User: The target is Putative zinc-finger domain-containing protein.

Target sequence: MTCTEFLAILDDVIDESIAAETRTEIETHLKKCGHCEVVLNTTRKTIEIFRCHEIYELPTEVSERLHTKIMDRCKKVR

Starting minibinder: SEQIVRVRVPPDRSDEAIRRLAEVIREVLTIQLQLVLGEPVEVDVTPIPVGGRTELAIRITLDTDDEVKRRAARAMARAIARHLVRQ

Predicted starting complex, target first:
Amino acid sequence: MTCTEFLAILDDVIDESIAAETRTEIETHLKKCGHCEVVLNTTRKTIEIFRCHEIYELPTEVSERLHTKIMDRCKKVR
Amino acid sequence: SEQIVRVRVPPDRSDEAIRRLAEVIREVLTIQLQLVLGEPVEVDVTPIPVGGRTELAIRITLDTDDEVKRRAARAMARAIARHLVRQ
Repeated sequence: MTCTEFLAILDDVIDESIAAETRTEIETHLKKCGHCEVVLNTTRKTIEIFRCHEIYELPTEVSERLHTKIMDRCKKVR
Repeated sequence: SEQIVRVRVPPDRSDEAIRRLAEVIREVLTIQLQLVLGEPVEVDVTPIPVGGRTELAIRITLDTDDEVKRRAARAMARAIARHLVRQ
């Protein structure tokens, strides 16, 4: 599995709608490719931050707290 | 170079909700894409009427010849935006 092939199915990986036989190929790729692992983990963490909130109802001060939280995660990922 | 990703907004969203969503997505993607790609990234998010629905046109400006980075930007933008509009 190439980086391009993994990135084409990123949505399905996040939605956990991957066939069992493809799951092994994905896990093998992520062990070998740190970039794709960072892509997946960062995407998942971003989505999880917003899972419990209705984004379009967020006040400005909540948006600022979001920036702080994302910046903190940026420091840990790098 | 400039890349465009389009994401459909659920049909029951008000114009104000759509604008707030576009602004949040712009801010989130700017931060997260720069983090992952290690390069400056510009993001613009514009609501566009397409038939009877609204789409968000996500314009990503990334100055690189690395095709994998460009594909990562599009894939992340699509995944994040798709989930955020459906929250």

Advisor: Every structure and binding outcome here is computed, and none comes from a measurement.

User: The first candidate carries L21M and A72T. Is its predicted binding stronger or weaker?

Advisor: Stronger. On the binder's second helix, A72 rests against target L7, whereas T72 hydrogen-bonds to target H35 through its hydroxyl. On the first helix, L21 lies against target I55 and Y56, while M21 only grazes I55. The new bond plausibly explains the gain, though neither substitution is tested alone. Both carry forward into the parent sequence.

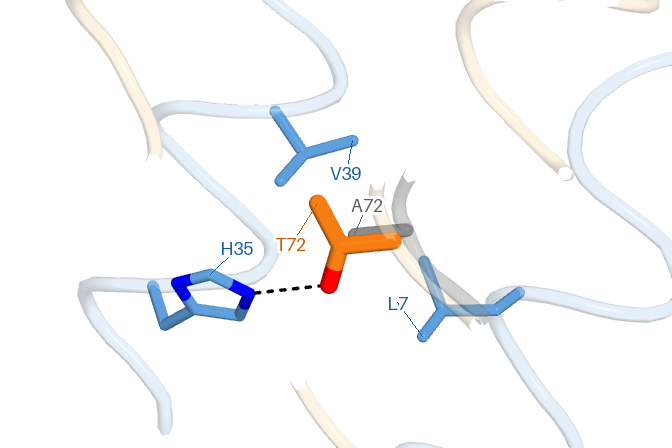
A72T near target L7, H35 and V39, with the old side chain gray, the new one orange and target residues blue. These views use one predicted model apiece and draw its polar contacts as dashes; the description keeps to bonds found in a majority of the models.

User: Do R13Q and V36A make this a better binder?

Advisor: No, a far worse one in the prediction. Binder loop position 13 has no lasting contact with either side chain. Binder V36 sits against target T42, but the smaller alanine only brushes target V38. Lost nonpolar bulk at 36 is the likelier cause, and the parent sequence stays.

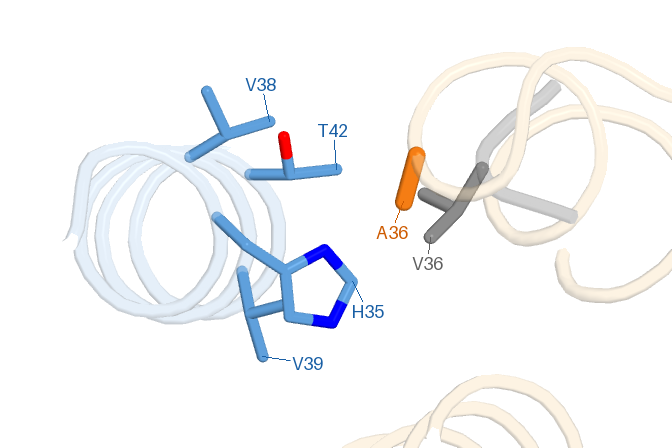
V36A with target H35, V38, V39 and T42.

User: Real talk, are V28T and L84Y bad news for binding?

Advisor: No, the predicted news is neutral. Binder positions 28 and 84, on different helices, touch target F50 before and after. Threonine resembles valine in shape and tyrosine remains a large packing group, which may be why the ring accepts them. Neither is kept.

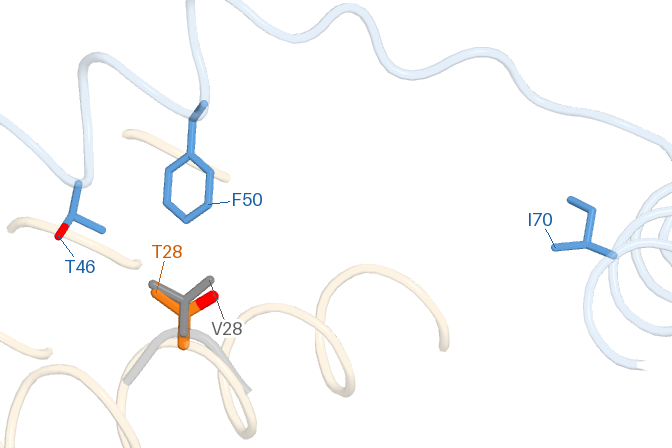
V28T with target T46, F50 and I70.

User: Stronger or weaker with R13D and A79V?

Advisor: Neither; predicted binding is about equal. Binder position 13 stays out of contact despite the charge reversal. On the second helix, A79 touches target L10 and makes a backbone hydrogen bond to target D11. V79 meets both and reaches target I14 and T43, but binder R71 loses its hydrogen bond to target T4. The parent sequence stands.

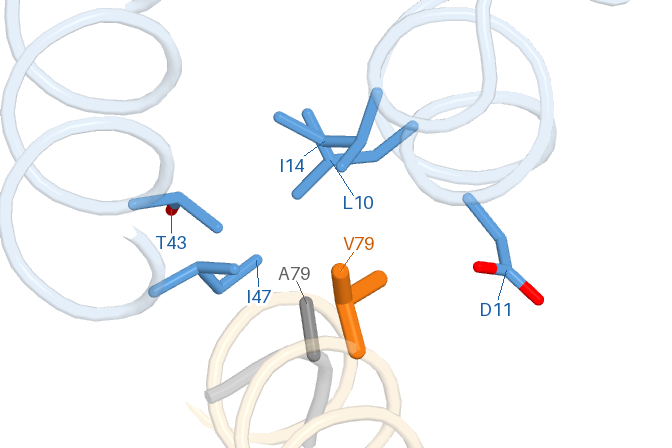
A79V with target L10, D11, I14, T43 and I47.

User: Do I80V and Q87A improve the binder?

Advisor: No, it is predicted to be much worse. Binder I80 presses against target T46, while the shorter valine only skims target T43 and I47. Neighboring binder M76 also loses target T42. The binder's terminal Q87 gives up only faint contacts, so looser packing around 80 seems the main cost. Both are dropped.

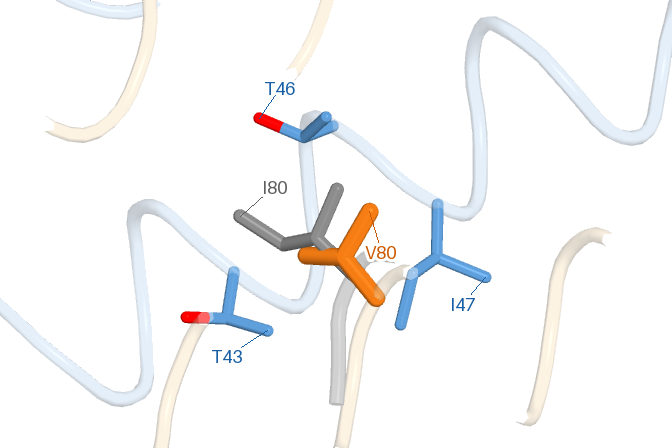
I80V with target T43, T46 and I47.

User: Are V24I and A79E bad news?

Advisor: Yes, predicted binding suffers badly. Binder I24 keeps valine's contacts with target F50 and I55. E79, however, brings a negative charge close to target D11 and D15. Binder R82 loses its salt bridge to D11, and binder H83 its hydrogen bond to D15. Repulsion at this acidic patch is the natural inference, and the parent sequence is retained.

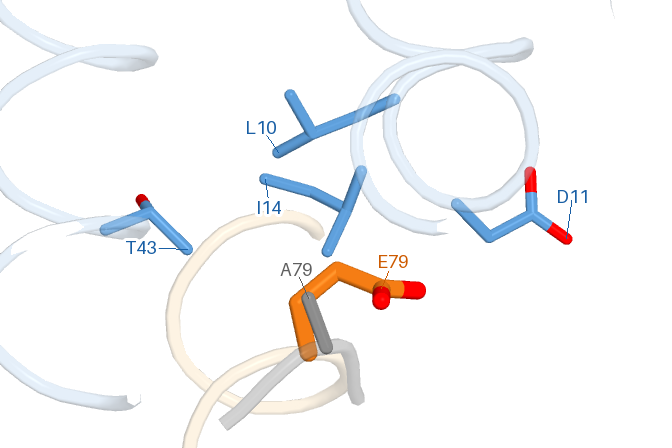
A79E with target L10, D11, I14 and T43.

User: Pick the word for I18P with R20Y: stronger or weaker?

Advisor: Neither; they are modelled as about equal to the parent sequence. Both lie on the binder's first helix, where position 18 makes no lasting target contact. R20 grazes target Y56 and E57, and Y20 grazes target K69 instead. Proline often disrupts helices, yet no net cost shows here. Neither carries forward.

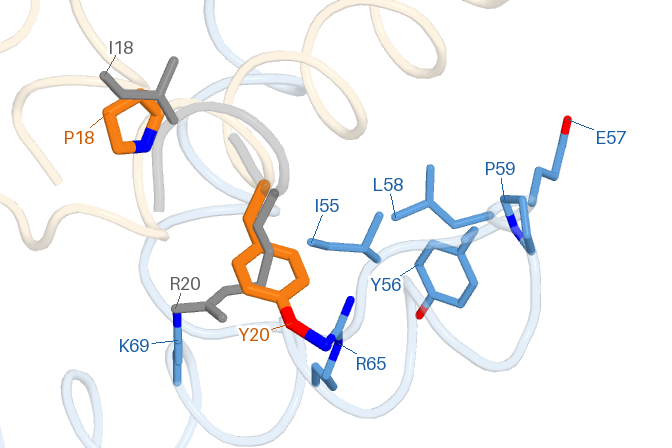
R20Y and I18P with target I55, Y56, E57, L58, P59, R65 and K69.

User: Do I80R and H83K make a better binder?

Advisor: No, a far worse one, with no reliable bound arrangement predicted. In the parent sequence, I80 meets target T46, while H83 lies against target I14 and I47 and hydrogen-bonds to D15. Long, charged side chains probably fit poorly among these largely nonpolar contacts, but the new contacts are unknown and blame cannot be divided. Both are discarded.

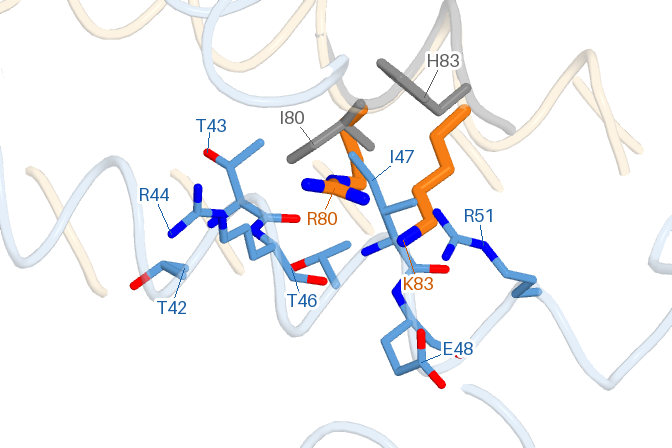
I80R and H83K laid onto the earlier design's pose, with target T42, T43, R44, T46, I47, E48 and R51.

User: Real talk, do R13Y and R71T hurt?

Advisor: No, the computed effect is neutral. Binder position 13 again finds no partner. On the second helix, R71 touches and hydrogen-bonds to target T4, whereas T71 leans on target L7. The bond to T4 therefore looks dispensable. The parent sequence is unchanged.

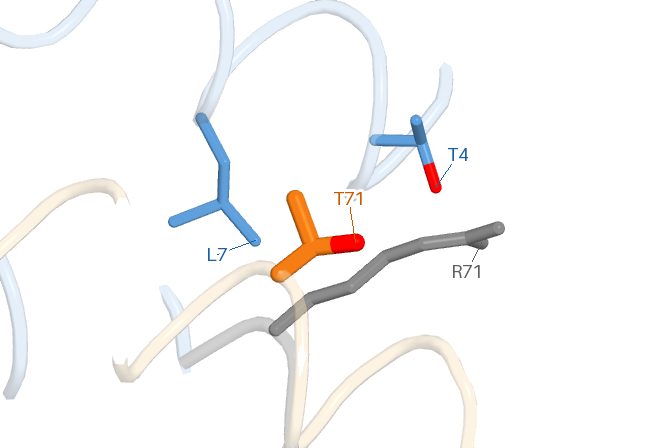
R71T with target T4 and L7.

User: Is binding stronger or weaker with V28L and Q32Y?

Advisor: Weaker, by prediction. On the binder's first helix, position 28 moves from target F50 to T46. Q32 touches target T42 and T46 and hydrogen-bonds to the latter. Y32 still touches both, reaches target I49 and H67, and bonds to H67 instead. The larger pair may seat the helix less well, but the added contacts do not readily explain a loss. Neither is kept.

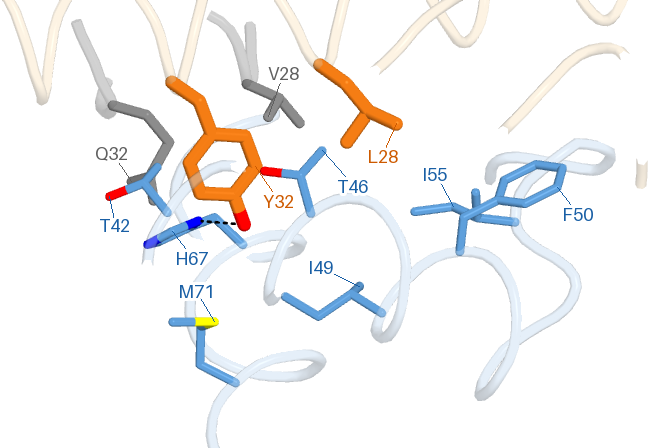
Q32Y and V28L with target T42, T46, I49, F50, I55, H67 and M71.

User: Do R71A and A79T make this a better binder?

Advisor: Yes, they are predicted to. Binder A71 gives up arginine's bond to target T4 and only brushes T4 and L7. Binder T79 trades alanine's contact with target L10 and backbone bond to D11 for side-chain packing against D11, I14 and T43. Small and uncharged, threonine plausibly suits this partly polar site.

The binder also shifts: its R20 and V24 meet target Y56, and its E27 hydrogen-bonds to target H67, while its Q32 loses the bond to T46. Neither substitution can take sole credit, and both join the parent sequence.

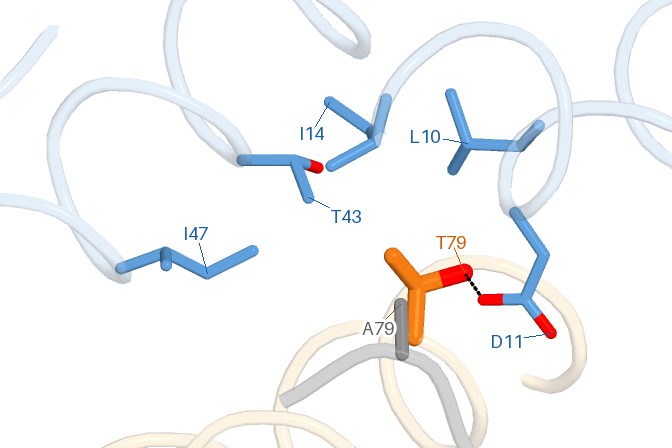
A79T with target L10, D11, I14, T43 and I47.

User: Are I31E and P49T bad news for binding?

Advisor: No, neutral news in the model. Binder I31, on the first helix, rests against target C74 and K75, while E31 forms a salt bridge with K75. That may offset the lost packing and the loss of binder E27's bond to target H67. Binder position 49, on a strand, stays clear of the target. The parent sequence holds.

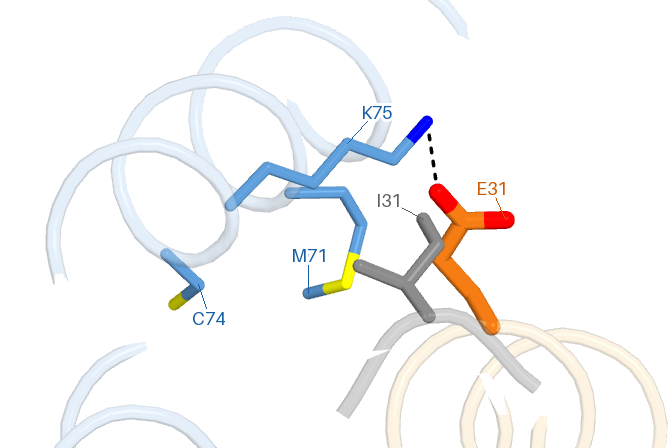
I31E with target M71, C74 and K75.

User: Stronger or weaker for V28I with Q32V?

Advisor: Neither; expected binding is about equal. Binder I28 keeps valine's contact with target F50 but loses M71. Binder V32 keeps target T42 while giving up T46 and glutamine's hydrogen bond to the backbone of target C74. These lost contacts apparently matter little. Neither substitution is adopted.

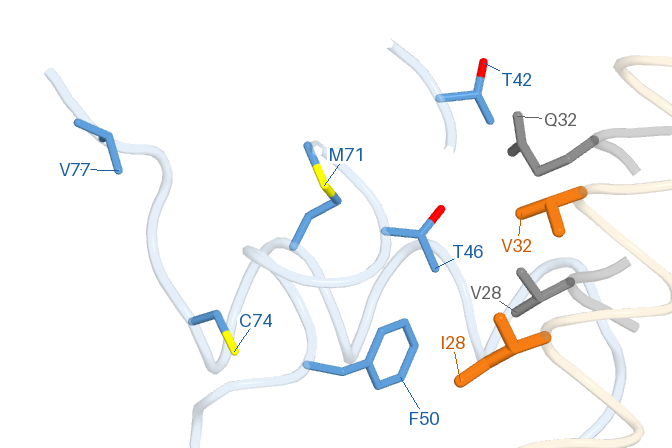
Q32V and V28I with target T42, T46, F50, M71, C74 and V77.

User: Does Q32V with L35A make a better binder?

Advisor: No, it is predicted to be no different. Binder V32 again loses the bond to target C74 and now only skims T42, T46 and I70. Binder L35 has just glancing contact with target C74, K75 and V77, whereas A35 settles against target M71. Neither long side chain seems essential, and the parent sequence stays.

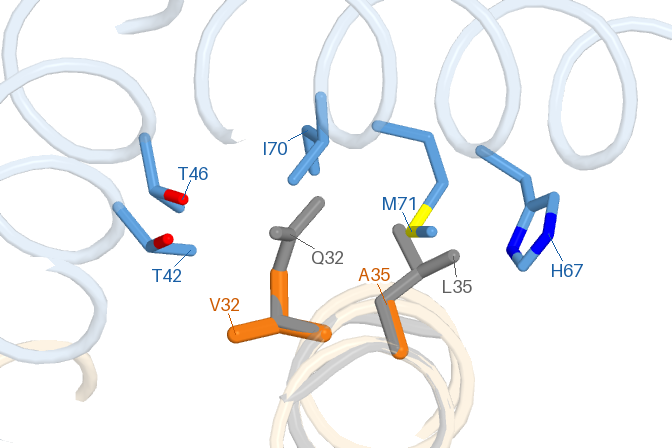
Q32V and L35A, with the old binder laid onto the new pose, near target T42, T46, H67, I70 and M71.

User: Real talk, are L35Q and T72L bad news?

Advisor: Yes, predicted binding falls sharply. Binder Q35 loses leucine's faint contacts. Binder L72 has no hydroxyl, so it gives up threonine's hydrogen bond to target H35 and lies against target V39 instead. Since alanine is tolerated at binder position 35, the change at 72 is the stronger suspect, though it is not isolated. Both are rejected.

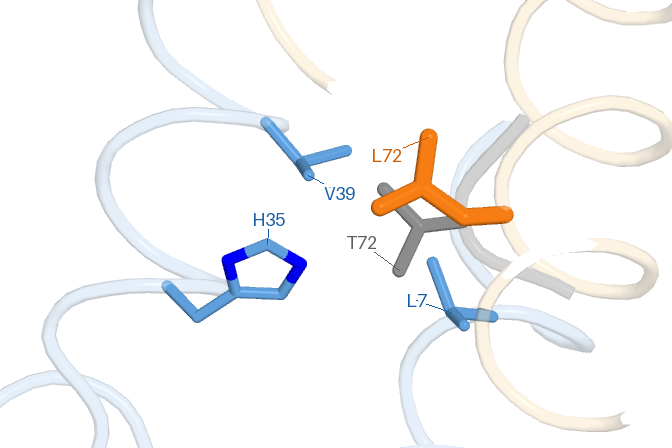
T72L with target L7, H35 and V39.

User: And V28I with I31E, stronger or weaker?

Advisor: Neither; the prediction is about equal. Binder I28 again holds target F50 and loses M71. This time the binder shifts, and its E31 gives up isoleucine's packing against target C74 and K75 without forming a salt bridge. That bridge thus looks neither dependable nor necessary. The parent sequence remains.

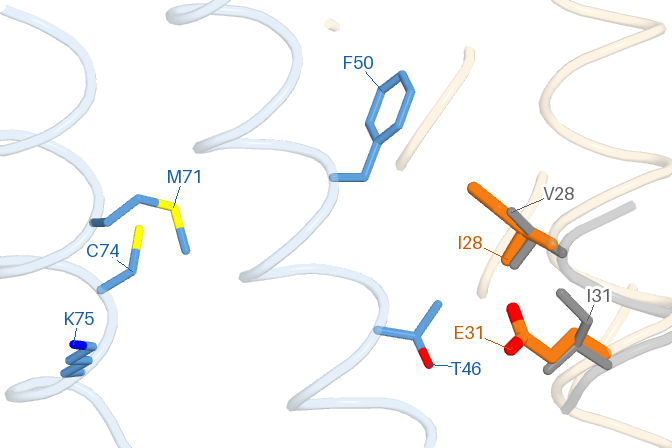
V28I and I31E with target T46, F50, M71, C74 and K75.

User: Do T79W and R82H improve the binder?

Advisor: No, it is computed to be far worse. Binder W79 keeps threonine's contacts and adds target I47. Binder H82, shorter than arginine and mostly uncharged, loses the salt bridges to target D11 and D15. Losing that charge pairing is the likely cause, although tryptophan's bulk may contribute. Neither is kept.

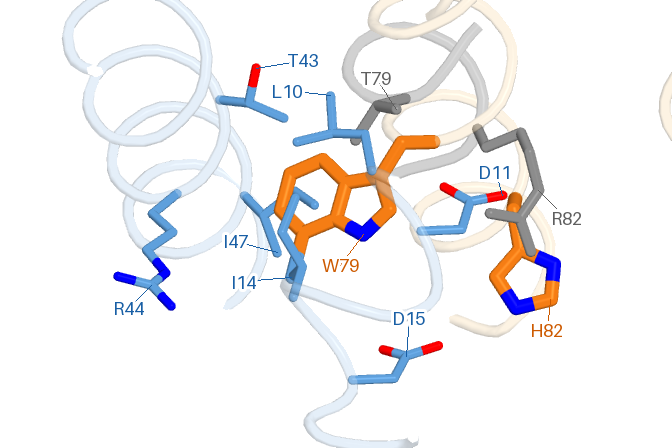
T79W and R82H with target L10, D11, I14, D15, T43, R44 and I47.

User: Which design is best overall, and what does this target want?

Advisor: The best carries L21M, R71A, A72T and A79T. It is predicted to bind better than the start, with a confidently modelled interface.

Final sequence: SEQIVRVRVPPDRSDEAIRRMAEVIREVLTIQLQLVLGEPVEVDVTPIPVGGRTELAIRITLDTDDEVKRATARAMARTIARHLVRQ

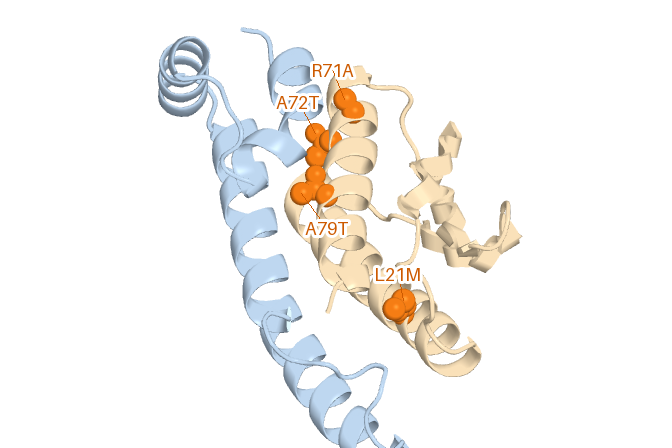
The whole final complex, with the target pale blue, the binder pale orange and side chains that differ from the start as orange spheres.

The predictions favor two binder helices combining close packing with well-placed polar groups, though paired substitutions leave each position's role an inference. On the second helix, they favor threonine at 72 bonding to target H35, a small uncharged residue at 79, and R82 and H83 facing target D11 and D15. Nonpolar M76 and I80 cover target V39, T42 and T46. On the first helix, V36 meets target T42, while V24 and V28 join L84 around target F50.

Binder positions 13, 31 and 71 appear tolerant. The predictions argue against shrinking 36 or 80, enlarging 28 and 32 together, placing an acid at 79 or long charged residues at 80 and 83, and giving up the hydroxyl at 72 or the positive charge at 82.